Designing a minibinder for a colicin E5-related ribonuclease

The target is a colicin E5-related ribonuclease from Streptococcus ruminantium.

Target sequence: VPLIPIVQAGAAAFAGYQYSKYSSSVPTGNGAKWGSSKSPISSKLVFGSETKSAAKLERQMKQRGWSEELIKTIVDSPYTTREGKNLSTGNSATTYHDIYGRYVIVDDVTKEIVQISNRYDANWKPDRHIQNPYSP

Starting binder sequence: SLEEQRELLKNQIIDFSEYLPEFIKLLKEVNLDDEDEQEIENDLSTIELMKKLIIASAKKLKKVEKEIKKQ

Predicted structure:
């Protein structure tokens, strides 16, 4: 296949979207396979709260390329973490990064999803309180 | 080959032209009372990237088609 940089860039940025759009089958398995992890953190995550509604989080997940499975995976197996605060609650929060600089922020007390990065945009500018050590 | 490059570029333009409306539809669901300017900019960055990819692909496609005509 010819190496055309602009085509490679498009494929790299949107491969996950293309896969999800064209996949007609979901892997068969019980619920334990989805987000199955020995980490107690992913099992306690709250997808939607009074601070960030489930509807808002769902829209952002679609817009930014996240699924519950991807969120649980990065929280259970992060490349690195950073400390922060959830300003809405005053609680400590943890930012979980993957090797590519994508991240999810979780309130350490409530376990609610505070923020998710944009998985489609390698140059995405994170919240000013977050440093992305692997942004390309 | 030049013909393969042409087809890859055409397909990328078509694909991202189909994706753009879906991502714009998601932006219509934004509640401005709930989202600040930075969140909106982050959501828009995906759309801006798709536009840039379409434009760059079209520019390259024009060059590739010109080279095919020289054959």
């Amino acid at each position: 296949v010819p190496l055309i940089p602009i085509v490679q860039a498009g494929a790299a940025a949107f491969a996950g979207y293309q896969y999800s759009k064209y996949s007609s089958s979901v892997p068969t398995g019980n619920g334990a396979k989805w987000g199955s992890s020995k980490s107690p953190i992913s099992s306690k995550l709250v997808f939607g709260s009074e601070t960030k509604s489930a509807a808002k989080l769902e829209r952002q997940m679609k817009q930014r390329g996240w699924s519950e499975e991807l969120i649980k995976t990065i929280v259970d197996s992060p490349y690195t973490t950073r400390e922060g605060k959830n300003l809405s609650t005053g609680n400590s929060a943890t930012t979980y990064h993957d090797i590519y600089g994508r991240y999810v922020i979780v309130d350490d007390v409530t376990k609610e999803i505070v923020q998710i990065s944009n998985r489609y945009d390698a140059n995405w500018k994170p919240d000013r309180h977050i440093q992305n050590p692997y942004s390309p | 080959s030049l013909e393969e490059q042409r087809e890859l570029l055409k397909n990328q333009i078509i694909d991202f032209s189909e994706y753009l409306p879906e991502f714009i539809k998601l932006l219509k669901e934004v509640n401005l009372d709930d989202e600040d300017e930075q969140e909106i900019e982050n959501d828009l960055s995906t759309i801006e990237l798709m536009k840039k990819l379409i434009i760059a692909s079209a520019k390259k496609l024009k060059k590739v088609e010109k080279e095919i005509k020289k054959q």

All structures here are computed, and each outcome is inferred from how a prediction model scores the interface, with nothing measured.

1. Problem: What happens when binder helix 2 takes Glu39 to Asp and Leu49 to Met? Solution: The modelled interface is about as good as before, so the starting design remains the baseline. As the pose shifts, position 39 trades the target's Lys56 and Gln60 for a salt bridge to Arg64 and a hydrogen bond to Gln115. Position 49 moves from target Phe14 to Ala13 and Asp121. The new contacts may simply offset the lost ones.

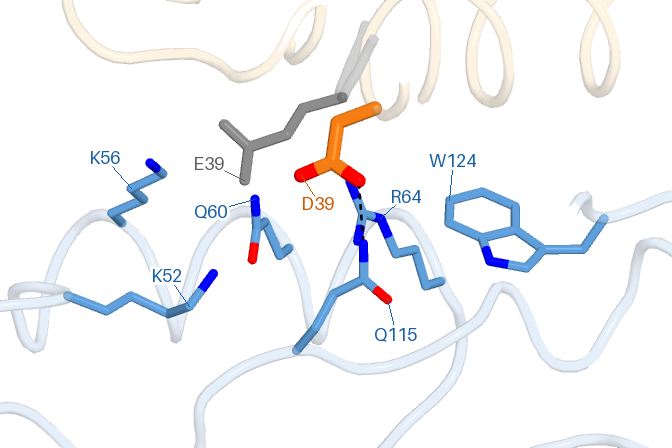
Glu39 to Asp near target Lys56, Gln60, Arg64 and Gln115, with the old side chain gray, the new one orange and target residues blue. The close-ups each come from a single predicted structure, whose polar contacts are dashed; the text counts only contacts that most of the models share.

2. Problem: How does the binder fare with Glu18 to Leu and Phe23 to Glu in helix 1? Solution: The modelled interface deteriorates. In the baseline, Glu18 only grazes the target, while Phe23 lies against target Tyr17 and Tyr120. A carboxylate is probably a poor substitute among those rings, but the candidate cannot be placed reliably, and neither mutation is isolated.

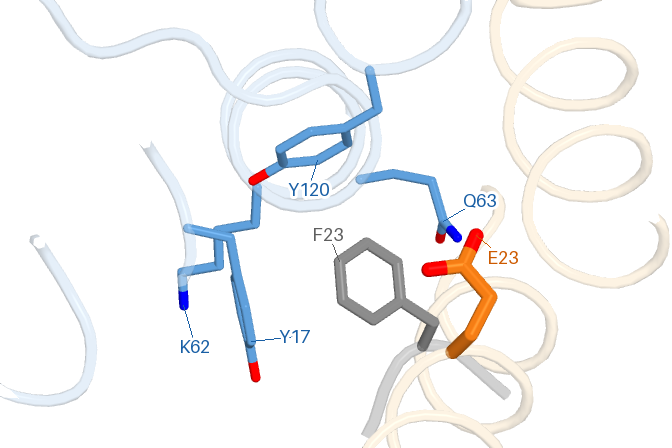
Phe23 to Glu, overlaid on the baseline pose, with target Tyr17, Gln63 and Tyr120.

3. Problem: What follows from Glu4 to Val and Tyr19 to Glu in helix 1, with Asn42 to Gly in helix 2? Solution: This candidate is inferior by the score. Its pose is uncertain, but all three original residues touch the target: Glu4 at Pro2, Tyr19 at Tyr17, Gln18 and Lys21, and Asn42 at Asn118 and Trp124. Losing the aromatic ring could matter, as could placing flexible glycine in a helix.

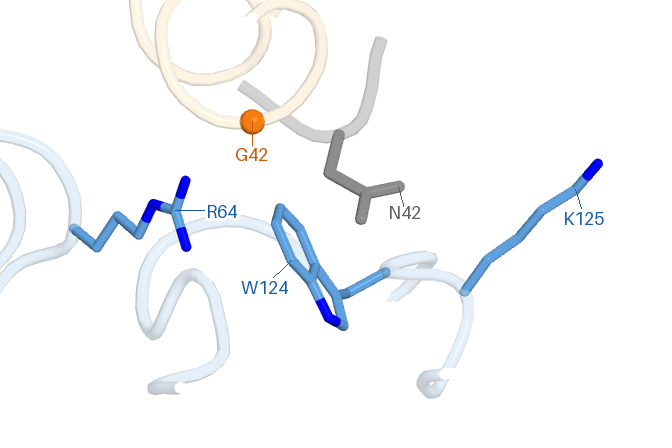
Asn42 to Gly beside target Arg64, Trp124 and Lys125.

4. Problem: What is the effect of Leu8 to Asn in helix 1 and Glu39 to Arg in helix 2? Solution: The pair is predicted to impair binding severely. Baseline Leu8 covers the target's nonpolar Pro2 and Ile4, and Glu39 forms a salt bridge with target Lys56. No dependable pose emerges, but arginine would plausibly be repelled by that basic patch, while asparagine offers less hydrophobic surface than leucine.

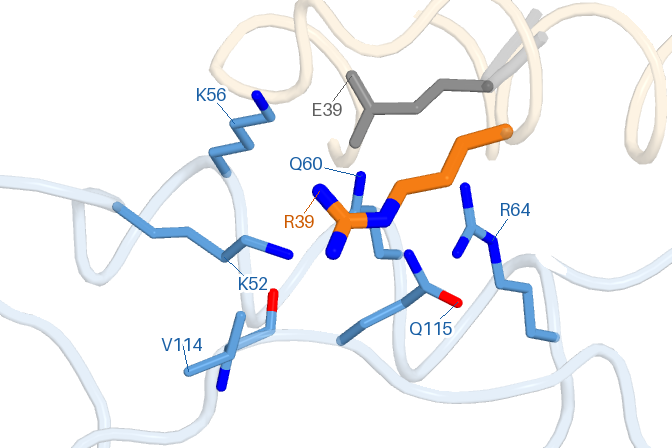
Glu39 to Arg, overlaid on the baseline pose, with target Lys52, Lys56, Gln60 and Arg64.

5. Problem: How do Phe16 to Ala in helix 1 and Gln38 to Glu in helix 2 affect the design? Solution: The modelled interface deteriorates, and the binder's placement becomes unclear. Baseline Phe16 rests against target Gly10 and Phe14, a surface that alanine is probably too small to cover. Gln38 only skims the target loop from Lys125 to Arg128, and its share in the result is unknown.

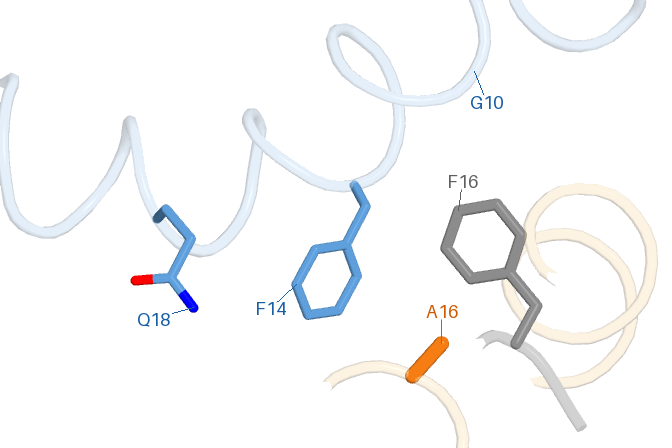
Phe16 to Ala with target Gly10, Phe14 and Gln18.

6. Problem: What comes of Asp36 to Glu in the connecting loop, with Glu48 to Lys and Leu53 to Tyr in helix 2? Solution: The modelled interface improves, and this candidate becomes the baseline. Leu53 touches target Ile6, Gly10 and Phe14, whereas Tyr53 lies over Ala9 and Gly10, whose small size may leave room for a ring. The pose shifts: binder Gln38 and Asn42 gain hydrogen bonds to the target backbone at Arg128 and Lys125 respectively, while binder Gln5 and Leu8 leave target Pro2. Lys48 makes no lasting contact, and Glu36 sits near the like charge of target Asp127. No single mutation can be credited.

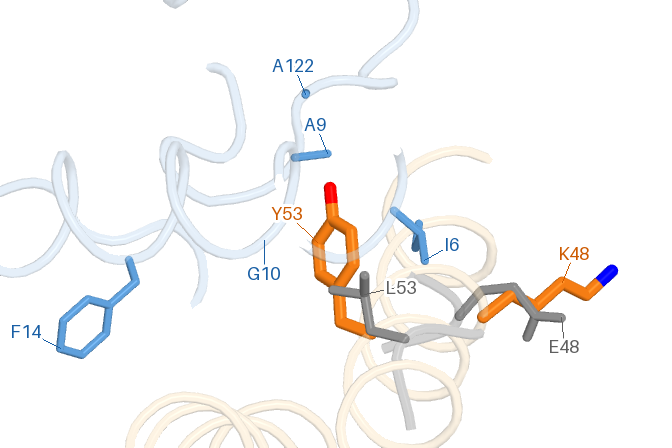
Leu53 to Tyr and Glu48 to Lys, with target Ile6, Ala9, Gly10 and Phe14.

7. Problem: How does helix 2 respond to Glu37 to Asp, Asp43 to Ser and Lys63 to Glu? Solution: The candidate is far inferior by the score and has no trustworthy pose. Of the three original residues, only Asp43 consistently engages the target, through a salt bridge to Arg64. Neutral serine cannot supply that charge pairing, which makes it the likeliest cause.

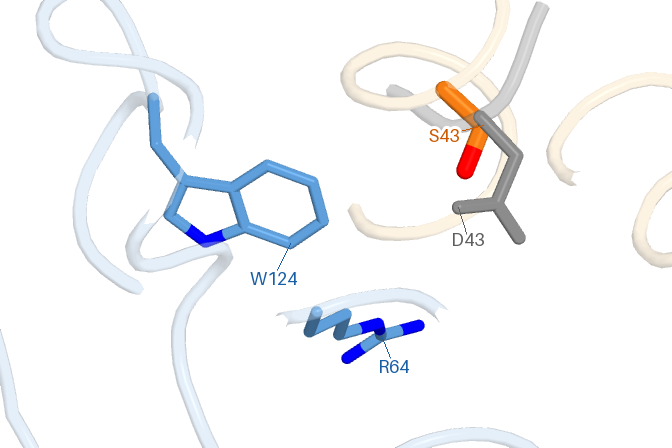
Asp43 to Ser with target Arg64 and Trp124.

8. Problem: What do Pro21 to Gly in helix 1 and Lys60 to Asn in helix 2 do? Solution: They are predicted to improve binding, and both join the baseline. Lys60 only brushes target Val7, while Asn60 settles against target Ile4, perhaps because a short, neutral side chain suits this nonpolar stretch. Position 21 has no stable target contact either way, but removing proline might relax the helix. Binder Tyr19 also gains contact with target Tyr17.

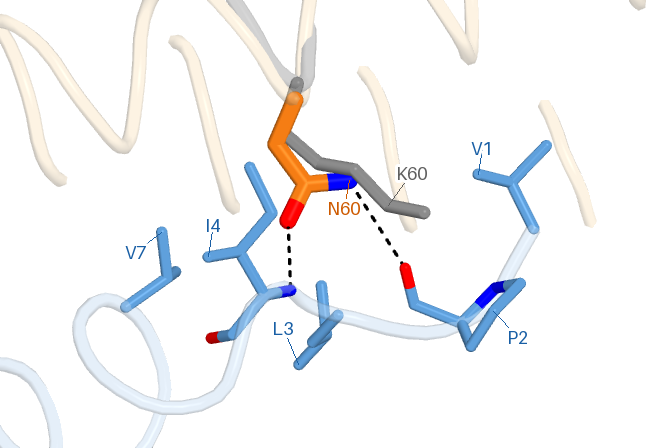
Lys60 to Asn beside target Val1 through Ile4, and Val7.

9. Problem: What results from Leu26 to Ala in helix 1 and Ala56 to Gly in helix 2? Solution: The modelled interface deteriorates. Leu26 spans target Arg59, Lys62 and Gln63, but alanine no longer reaches Lys62. Gly56 gives up alanine's faint contact with target Ile4, Ile6 and Val7. Reduced coverage or a more flexible helix could account for the decline.

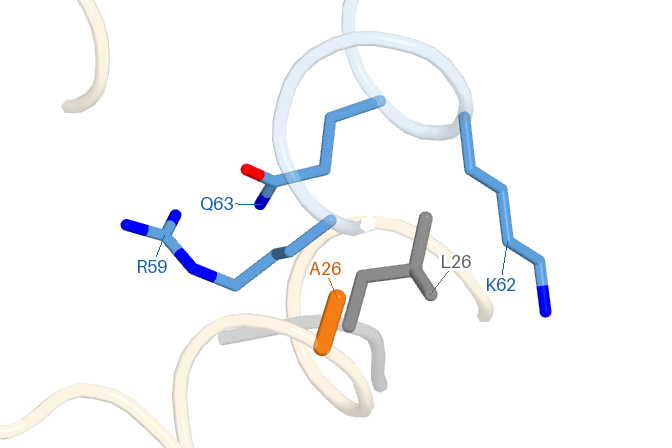
Leu26 to Ala with target Arg59, Lys62 and Gln63.

10. Problem: Where do Phe23 to Leu in helix 1 and Gln38 to Ile in helix 2 leave the design? Solution: It is much inferior by the score. Leu23 retains only a trace of phenylalanine's contact with target Gln63. Gln38 hydrogen-bonds to the target backbone at Pro126 and Arg128, which isoleucine's hydrocarbon side chain cannot do. Both losses may contribute, along with the broken salt bridge from binder Glu35 to target Lys56.

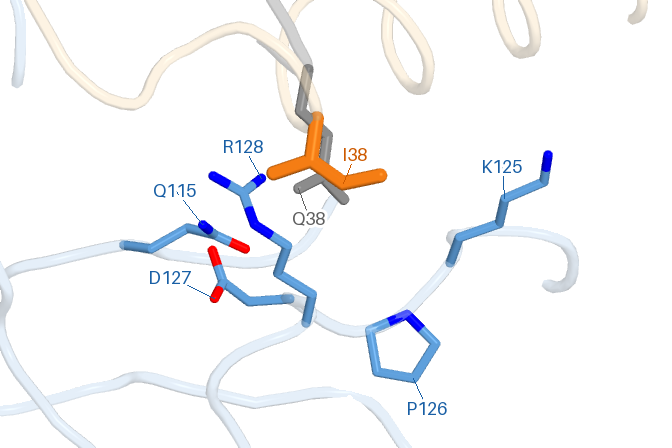
Gln38 to Ile with target Gln115 and Lys125 through Arg128.

11. Problem: What is the outcome of Gln5 to Glu in helix 1 and Asp34 to Asn in the loop? Solution: The pair is predicted to impair binding. Gln5 hydrogen-bonds to the backbone of target Val1, and the backbone of Asp34 bonds to target Lys56. Both interactions fade to marginal contact. Glutamate lacks glutamine's amide donor, and asparagine lacks the charge that may draw the loop toward the lysine.

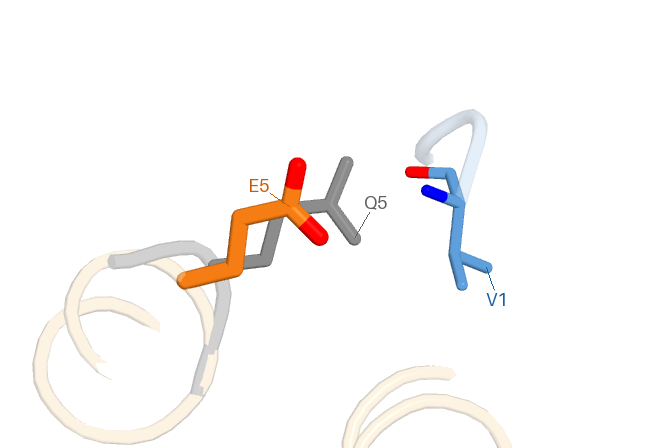
Gln5 to Glu beside target Val1.

12. Problem: What happens with Phe23 to Trp and Glu29 to Trp in helix 1, plus Ala56 to Arg in helix 2? Solution: The modelled interface deteriorates. Trp23 still touches target Gln63 but loses the backbone hydrogen bond that Phe23 makes to it. Neither Trp29 nor Arg56 finds a consistent partner, so the added bulk appears to bring little to the interface.

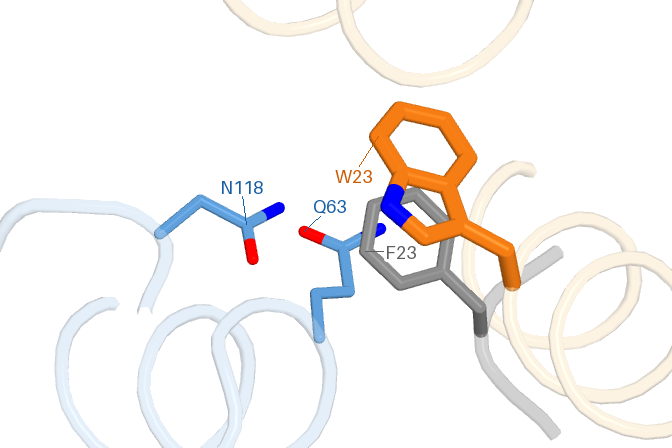
Phe23 to Trp with target Gln63 and Asn118.

13. Problem: How does the design fare with Tyr19 to Leu and Leu26 to Tyr in helix 1, plus Glu39 to Tyr in helix 2? Solution: The modelled interface deteriorates sharply, leaving the pose unresolved. Baseline Tyr19 nestles among target Phe14, Tyr17 and Tyr120 and hydrogen-bonds to Asn118 and the Gln63 backbone. Leucine has neither its ring nor its hydroxyl. Tyr39 cannot reproduce glutamate's salt bridges to target Lys52 and Lys56, and Tyr26 might crowd leucine's place beside target Arg59. Any of these could be responsible.

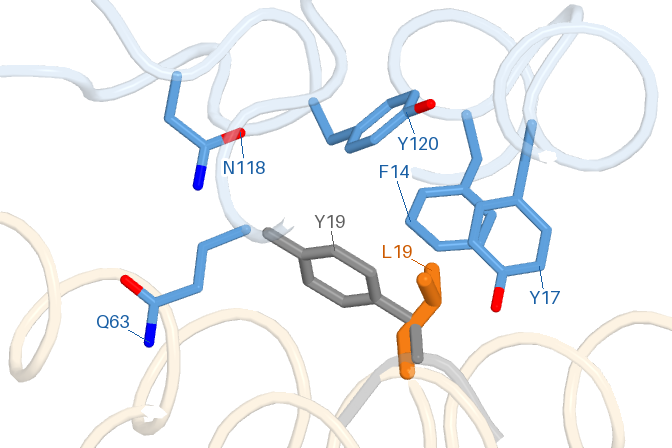
Tyr19 to Leu, overlaid on the baseline pose, with target Phe14, Tyr17, Gln63, Asn118 and Tyr120.

14. Problem: What follows from Asn31 to Asp in the loop and Lys59 to Ile in helix 2? Solution: This candidate is superior by the score and becomes the baseline. Lys59 has no regular partner, whereas Ile59 meets target Ile4, a natural hydrophobic pairing. That plausibly explains the gain, although Asp31, which like Asn31 makes no persistent contact, could help indirectly.

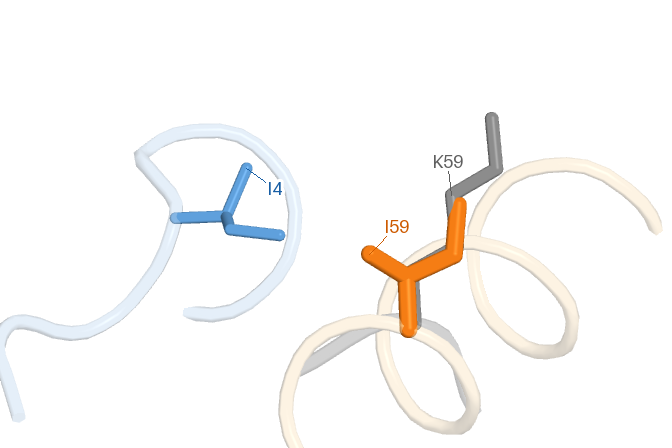
Lys59 to Ile beside target Ile4.

15. Problem: How does helix 1 respond to Asp15 to Phe and Leu26 to Met? Solution: The mutations are predicted to impair binding. Phe15 gives up aspartate's hydrogen bond to target Gln18 and lies against Phe14, Tyr17 and Tyr120. Binder Tyr19 loses contact with the first two of those rings, suggesting competition for the site. Met26 adds contact with target Lys62, but binder Ile59 leaves target Ile4.

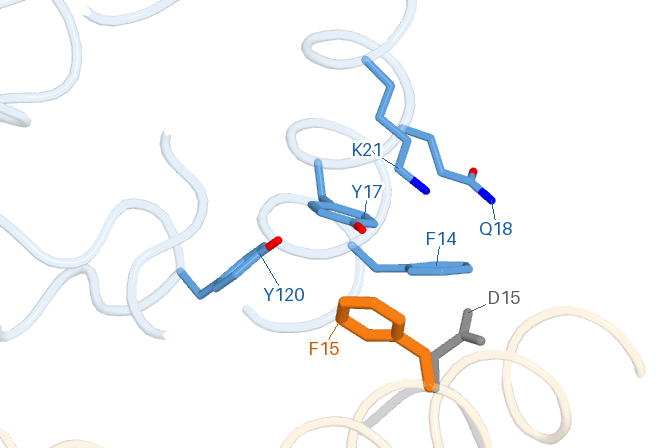
Asp15 to Phe with target Phe14, Tyr17, Gln18 and Tyr120.

16. Problem: What is the effect of Asp15 to Gly in helix 1, with Gln38 to Ile and Met50 to Ile in helix 2? Solution: The modelled interface deteriorates greatly. Gly15 loses the bond to target Gln18, and Ile50 loses methionine's light contact with target Phe14 and Tyr120. Ile38 forfeits the hydrogen bonds to the target backbone at Lys125, Pro126 and Arg128. Candidate 10 shares this mutation and also falls steeply, which points to position 38 without isolating it.

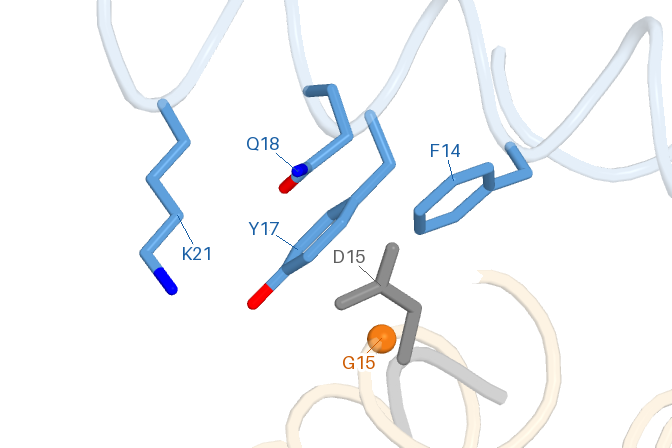
Asp15 to Gly with target Phe14, Tyr17, Gln18 and Lys21.

17. Problem: What happens when Asp15 to Gly is paired with Leu32 to Pro in the loop? Solution: The score is essentially unchanged, and the baseline stays. Gly15 again only grazes target Phe14 and Tyr17, while position 32 has no lasting contact before or after. Binder Asn11 and Gln12 reach target Phe14 as Tyr19 leaves it. Asp15 thus appears dispensable here, suggesting that the isoleucines drive the decline in candidate 16.

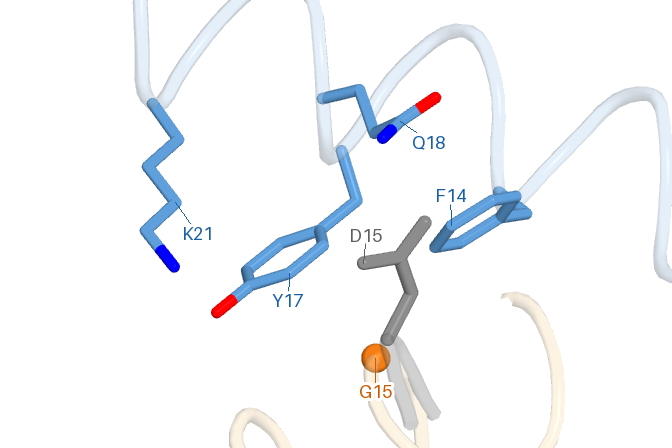
Asp15 to Gly near target Phe14, Tyr17, Gln18 and Lys21.

The best design overall is candidate 14, whose confidently modelled interface is far superior to the starting one by the score. It carries Pro21 to Gly, Asn31 to Asp, Asp36 to Glu, Glu48 to Lys, Leu53 to Tyr, Lys59 to Ile and Lys60 to Asn.

Final binder sequence: SLEEQRELLKNQIIDFSEYLGEFIKLLKEVDLDDEEEQEIENDLSTIKLMKKYIIASAINLKKVEKEIKKQ

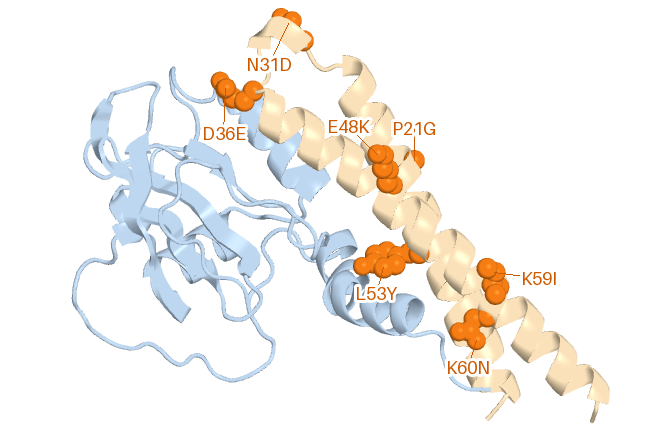
The final complex, with the target pale blue, the binder pale orange and side chains that differ from the start shown as orange spheres.

Since the mutations come in groups, the preferences at individual positions are inferences. Along the target's N-terminal stretch, the predictions favor uncharged binder side chains: Ile59 and Asn60 at target Ile4, Gln5 at the Val1 backbone, and aromatic Phe16 and Tyr53 over Gly10. They also favor binder Tyr19 among target Phe14, Tyr17 and Tyr120, with Phe23 and Leu26 against target Gln63.

Opposite the target's basic Lys52, Lys56, Arg59 and Arg64, the predictions favor acids at binder positions 34, 35, 39 and 43. The backbone of the target loop from Lys125 to Arg128 suits hydrogen-bonding amides, supplied by binder Gln38 and Asn42.

The predictions argue against removing or reversing those negative charges, making binder position 38 hydrophobic, replacing the rings at 16, 19 and 23, or adding a competing ring at 15.